The target is a nucleotidyl transferase family protein from Clostridium, or possibly one domain of it. The binder is a helical minibinder of 63 residues.

Target sequence: MDINDLYFLSVKLNEININWALGGSLLLYFNKILDNPRDIDILVNYEESKKVNDILCNYGECRNMNSKAPYETESFYNYKINNTEVDIIGSFKIAHERGIYSYILDEEAISQYISINNIQIPLSSIEDWYILYQLIPGREKKVSIIEEYFNENGVSNPKLIKRALDQPLPKSVIKKCLKLL

Starting binder sequence: MKITEEEVLEILREARELMSKDIKSAEEAREFIKNNKGFYAKVLKKQFGQFSEEELAKLIKRL

The two are predicted to dock like this:
Amino acid sequence: MDINDLYFLSVKLNEININWALGGSLLLYFNKILDNPRDIDILVNYEESKKVNDILCNYGECRNMNSKAPYETESFYNYKINNTEVDIIGSFKIAHERGIYSYILDEEAISQYISINNIQIPLSSIEDWYILYQLIPGREKKVSIIEEYFNENGVSNPKLIKRALDQPLPKSVIKKCLKLL
Amino acid sequence: MKITEEEVLEILREARELMSKDIKSAEEAREFIKNNKGFYAKVLKKQFGQFSEEELAKLIKRL
């Protein structure tokens, strides 16, 4: 992953004045949880996803992708911008045995801002991604790494874990969330 | 899906470890949950609606 591609993407996203947040492995990287992020994952609300796609298709290959089980995400666009894969995830949703979990992108969902060359980049939260990674098949290593981080540093945003518990979650996820509160 | 009273107690027995490192034993964890039973009853009610908050609070006191 090339940091200059993140900078370029962030400039374009800020210019169109939408609510967005950086997630996935780059969120973990900037919190010093992960060393080698490969992809850029961007969270947006569904109603803004077409506007984002209309801009970004000018700068790389663009694929509109249908959600496949367990994902119920309302829109999903994948791009190759320079040498970096970029996912634009519009209203992220995941089905599980007790219902559908919806990631909520609002003011409370932004844990911090980072600055790259005077461009502000909104970060999602480790707490939200802790829950998302437990629901995404095959992400057990990321769940474990985040648990180690919480054991060493505590939970900075317990309100986000409380908010997640307002939606149906698997029993195992409920137990892990209650351990943090 | 239905959950039993014993399953609720088991979730609570396994759940509490404060990441602030202030709780150092299972007994301290149970006492913390008992002292905050309203919060835990509310969460469990939202997740497992077959119980009332009052029923859950009474169950937590047995912890």

The site lies mostly in the target's C-terminal helices and the loop between them, with Arg98 alongside. It mixes greasy side chains (Leu165, Ile174, Leu178, Leu181) with charged ones (Lys162, Asp166, Lys171, Lys175, Lys179). All the structures and binding effects described here are computer predictions, not laboratory measurements. Each candidate adds mutations to the current lead, initially the starting design, and is compared with it.

## Candidate 1: I11F and F39L

Binder Ile11, on the first helix, rests against target Lys175, while Phe39, on the second, lies against target Lys162 and Leu181. Introduced together, I11F and F39L lower the predicted affinity, and both are dropped. The model cannot place this variant reliably. The new ring may crowd position 11, or leucine may cover too little at 39.

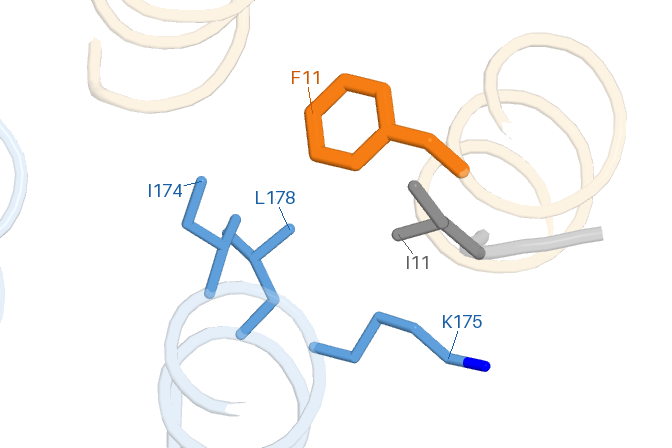
I11F near target Ile174, Lys175 and Leu178, with the old side chain in gray, the new one in orange and target residues in blue. Throughout, dashed lines are the polar contacts of just the one model drawn; the text counts only contacts that most of the models share.

## Candidate 2: K21R

Lys21, on the binder's first helix, only grazes target Asn151 and Glu152. The K21R variant shows a predicted loss of affinity and is set aside. Its binding geometry is uncertain, and the faint original contacts do not explain why a swap that preserves charge should hurt.

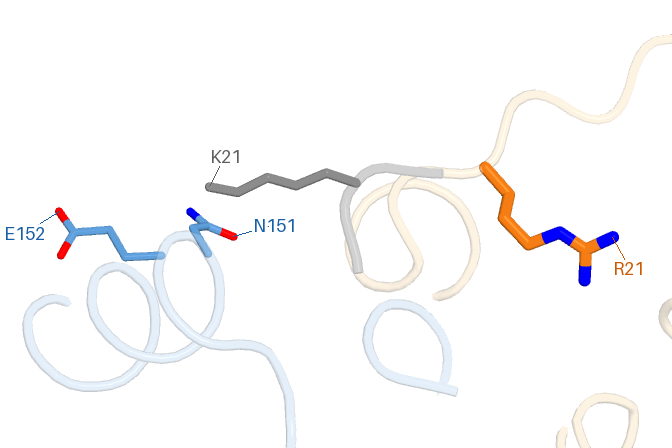
K21R, overlaid on the earlier design's pose, near target Asn151 and Glu152.

## Candidate 3: Y40W and Q47V

On the binder's second helix, Tyr40 leans on target Leu178. Gln47 hydrogen-bonds to target Arg98 and the backbone of Leu165, Gln167 and Leu169, and nestles against Pro168 and Ile174. With Y40W and Q47V, predicted binding weakens, so the current lead stays. No dependable pose emerges. Valine cannot make glutamine's side-chain hydrogen bonds, a likely cost, though the bulky tryptophan may contribute too.

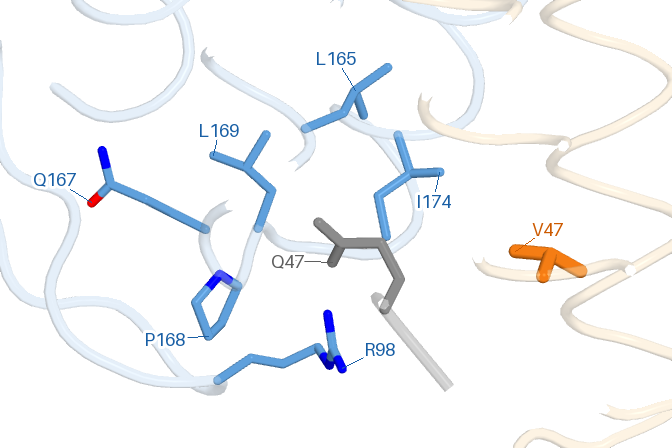
Q47V, overlaid on the earlier design's pose, beside target Arg98, Leu165, Gln167, Pro168, Leu169 and Ile174.

## Candidate 4: D22S

Asp22, late in the binder's first helix, has no lasting contact with the target. With D22S, modelled binding improves, and this becomes the current lead. Ser22 hydrogen-bonds to target Lys179, while binder Ala15 and Leu18 settle against target Lys175, and Leu18 also meets Lys176. The small, neutral serine may let the helix sit more snugly.

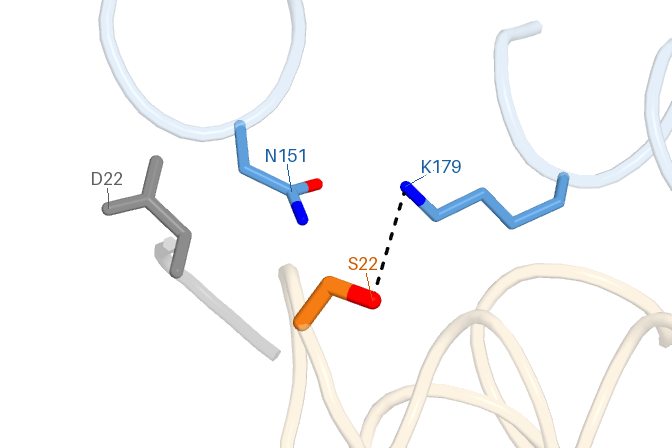
D22S near target Asn151 and Lys179, with the old binder overlaid on the new pose.

## Candidate 5: Y40Q

Y40Q replaces the binder ring that lies on target Leu178 with a flexible amide. The binder's predicted grip loosens sharply, and the mutation is discarded. The model finds no trustworthy arrangement for the pair. Polar glutamine is probably a poor cover for this hydrophobic patch.

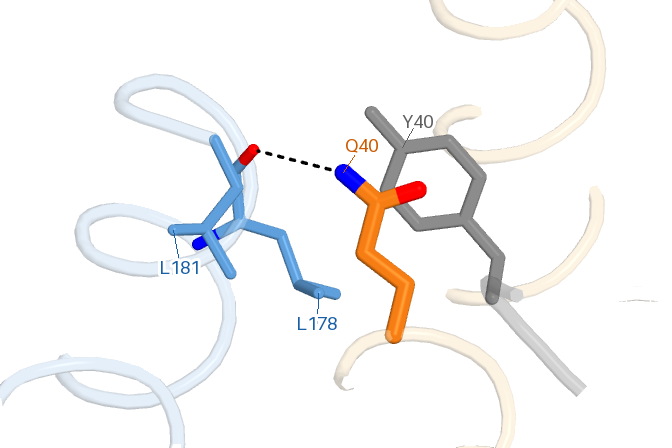
Y40Q beside target Leu178 and Leu181.

## Candidate 6: I3M and I23L

Binder Ile3, in the N-terminal loop, touches target Lys171, and Ile23, ending the first helix, brushes target Lys179. As a result of I3M and I23L, much of the predicted affinity is lost, and neither is kept. The pose is again uncertain. Both swaps stay hydrophobic, so shape may matter, but the contacts do not show which is responsible.

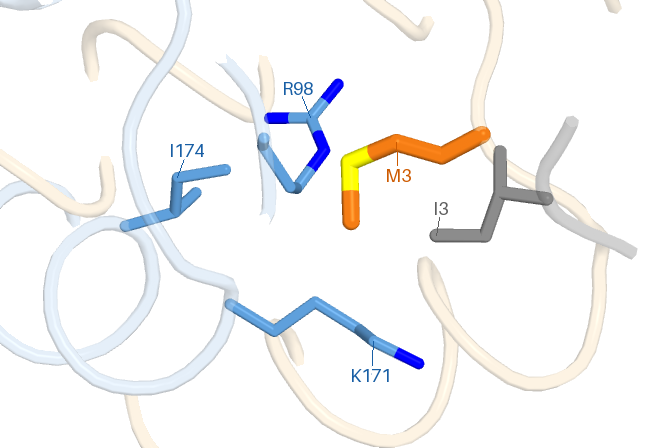
I3M, overlaid on the earlier design's pose, near target Arg98, Lys171 and Ile174.

## Candidate 7: I23M and Y40F

Binder Ile23 skims target Lys179, and Tyr40 covers target Leu178. Introduced as a pair, I23M and Y40F raise the predicted affinity, and both join the current lead. Phe40 still sits on Leu178, Met23 makes no steady contact, and Ser22 loses its hydrogen bond to Lys179. A ring without the hydroxyl may suit the greasy patch better, though the two mutations cannot be credited separately.

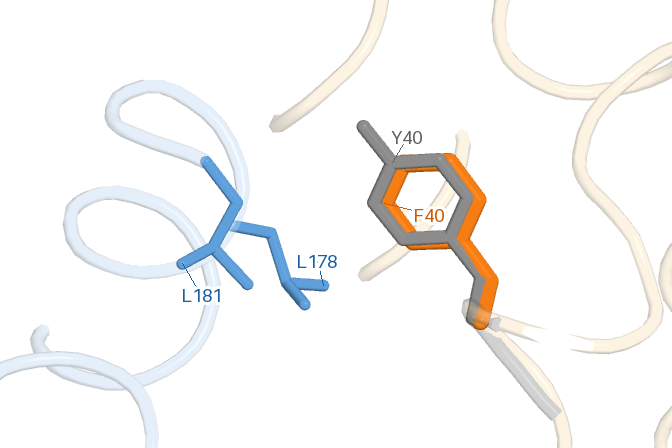
Y40F beside target Leu178 and Leu181.

## Candidate 8: K61E

Lys61 sits on the binder's third helix, clear of the target. The K61E variant comes out about level in predicted affinity and is not carried forward. Glu61 makes no regular contact either, which probably explains why reversing the charge matters so little.

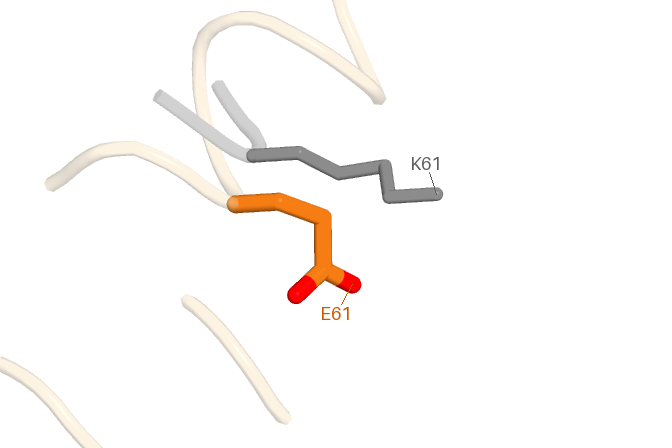
K61E, with no target residue close enough to draw.

## Candidate 9: M19K

In the current lead, Met19 on the binder's first helix lies against target Lys179. With M19K, predicted binding improves, and the mutation is kept. Lys19 preserves that contact and adds a hydrogen bond to the backbone of Lys179. Elsewhere, binder Leu44 meets target Leu178, while Phe48 slips off Arg98. Lysine likely fits because its long stem can pack as methionine does while its tip donates a hydrogen bond.

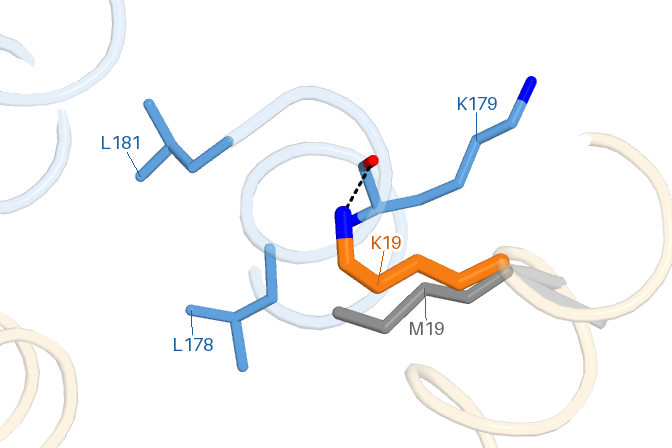
M19K near target Leu178, Lys179 and Leu181.

## Candidate 10: M1G

The binder's first residue, Met1, rests on target Arg98. With M1G, computed binding suffers badly, and the current lead stands. Gly1 has no stable contact with the target. Methionine probably supplies useful packing against the arginine, which glycine, lacking a side chain, cannot replace.

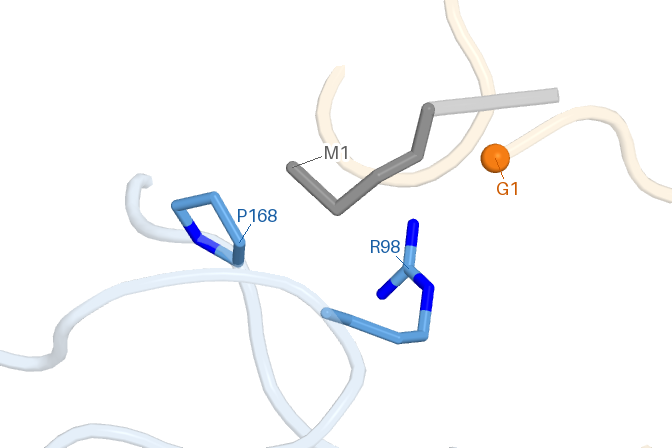
M1G near target Arg98 and Pro168.

## Candidate 11: F32H and F39M

On the binder's second helix, Phe32 hardly reaches target Leu181, while Phe39 contacts both Lys162 and Leu181. F32H and F39M together tighten the predicted grip, giving a new current lead. His32 lies against Leu181 and hydrogen-bonds to its backbone, and Met39 retains the old ring's contacts. Binder Phe48 returns to Arg98 as Leu44 leaves Leu178. Histidine's polar ring may suit the target's chain end, but flexible methionine could share the credit.

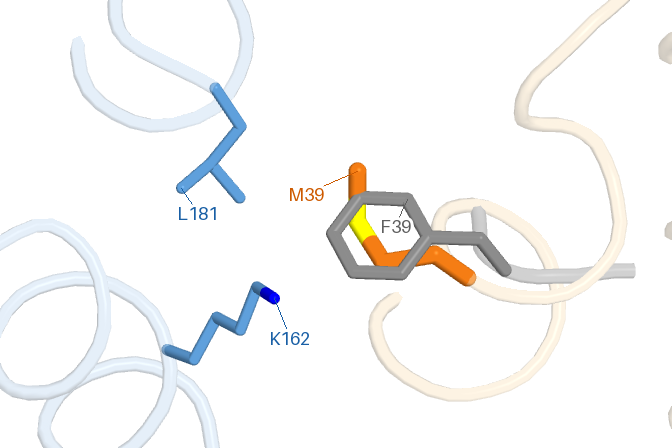
F39M beside target Lys162 and Leu181.

## Candidate 12: F40L and K46E

Binder Phe40 now covers target Leu178 and Leu181, and Lys46, further along the second helix, forms a salt bridge with target Asp166. As a result of F40L and K46E, predicted affinity falls, and both are dropped. Leu40 scarcely reaches Leu178, His32 loses its packing on Leu181, and Glu46 puts a negative charge beside Asp166. Thinner packing and charge repulsion are both plausible causes.

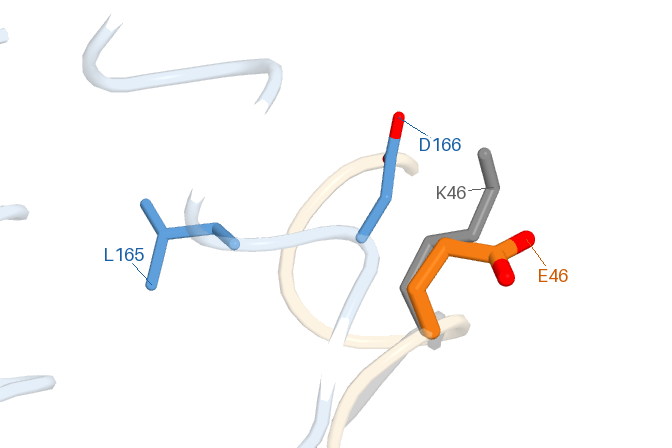
K46E beside target Leu165 and Asp166.

## Candidate 13: A15R and Q47R

Ala15, on the binder's first helix, fits against target Lys175 and Leu178, while Gln47 bonds to target Arg98 and the nearby loop backbone. Introducing A15R and Q47R greatly reduces the predicted affinity, so neither is kept. The model cannot settle on a pose. Either arginine may be too large for its space, and both add positive charge near basic target residues.

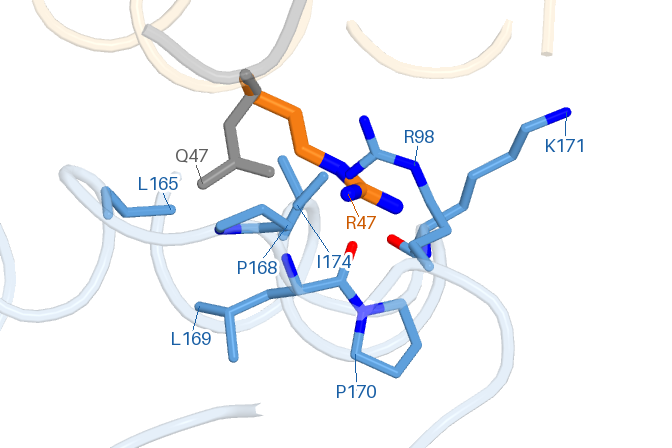
Q47R, overlaid on the earlier design's pose, near target Arg98, Leu165, Pro168, Leu169 and Ile174.

## Candidate 14: K24M

Lys24, in the loop after the binder's first helix, has no steady partner on the target. The K24M variant shows a predicted gain and becomes the current lead. Met24 has no partner either, but binder Ser22 now hydrogen-bonds to target Asn151 and Lys179, and Met23 lies against Lys179. The effect appears indirect: the loop may shift, or shedding a positive charge may ease the approach to this lysine-rich surface.

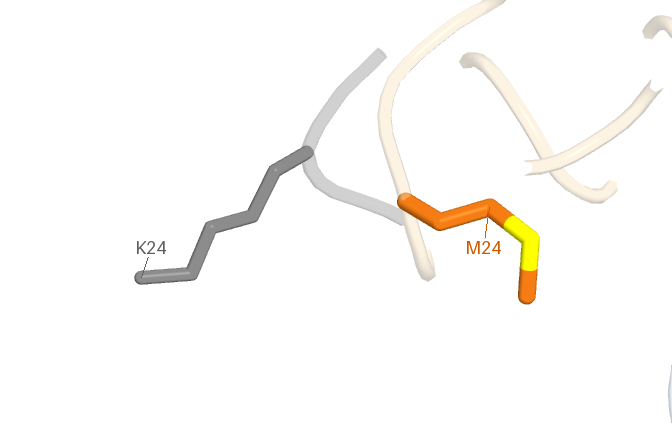
K24M, with no target residue close enough to draw.

## Candidate 15: M39H and F40L

Binder Met39 spans target Lys162 and Leu181, and neighboring Phe40 covers Leu178 and Leu181. With M39H and F40L, predicted binding weakens severely, and both are rejected. His39 keeps only Lys162, Leu40 just brushes Leu178, and His32 no longer packs against Leu181. Binder Leu18 gains a contact with target Lys175, but that apparently cannot make up for uncovering the leucines.

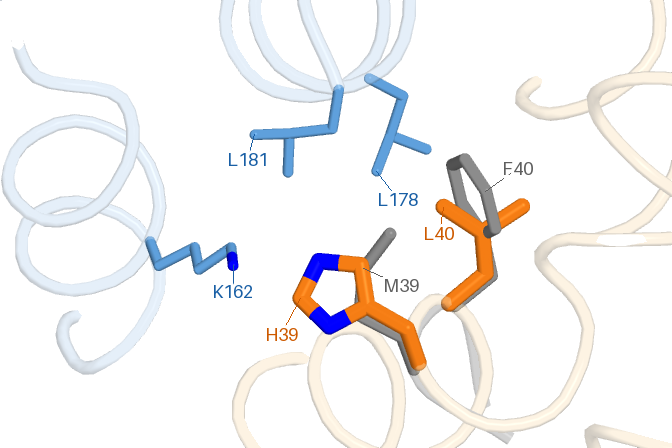
M39H and F40L near target Lys162, Leu178 and Leu181.

## What this target wants

The best design overall is candidate 14, which carries M19K, D22S, I23M, K24M, F32H, F39M and Y40F. It is predicted to bind far better than the starting design, and its interface is modelled with confidence.

Final binder sequence: MKITEEEVLEILREARELKSKSMMSAEEAREHIKNNKGMFAKVLKKQFGQFSEEELAKLIKRL

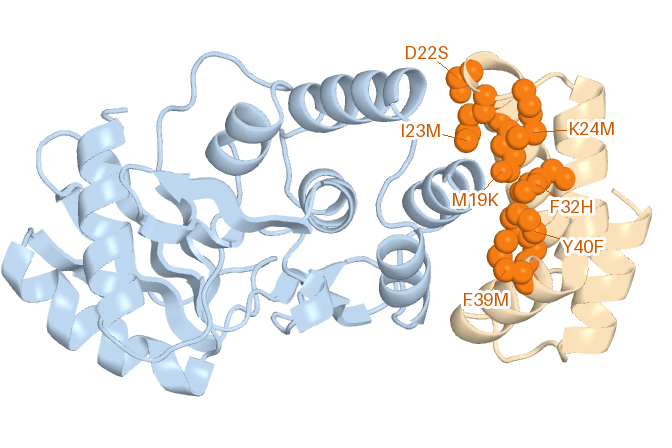
The final complex, with the target in pale blue, the binder in pale orange and the side chains that differ from the start as orange spheres.

The predictions favor hydrophobic cover for the target's leucines: phenylalanine at binder position 40 over Leu178 and Leu181, methionine at 39 reaching Leu181, and Val43 against Leu165. They disfavor glutamine at 40, and paired mutations that put leucine or tryptophan there also fare worse. At the other end of the site, they favor keeping Gln47 for its hydrogen bonds to target Arg98 and the loop backbone, with binder Met1 and Phe48 packed against Arg98.

Around the target's C-terminus, the models prefer hydrogen-bonding side chains: Lys19 and His32 for exposed backbone, Ser22 for Asn151 and Lys179, and a neutral methionine nearby at 24. Binder Glu7 and Glu14, never varied, pair with target Lys171 and Lys175. The predictions argue against removing the side chain at position 1. More tentatively, since these mutations came in pairs, they discourage added bulk at 11 or 15, replacing Gln47, and an acid at 46 facing target Asp166.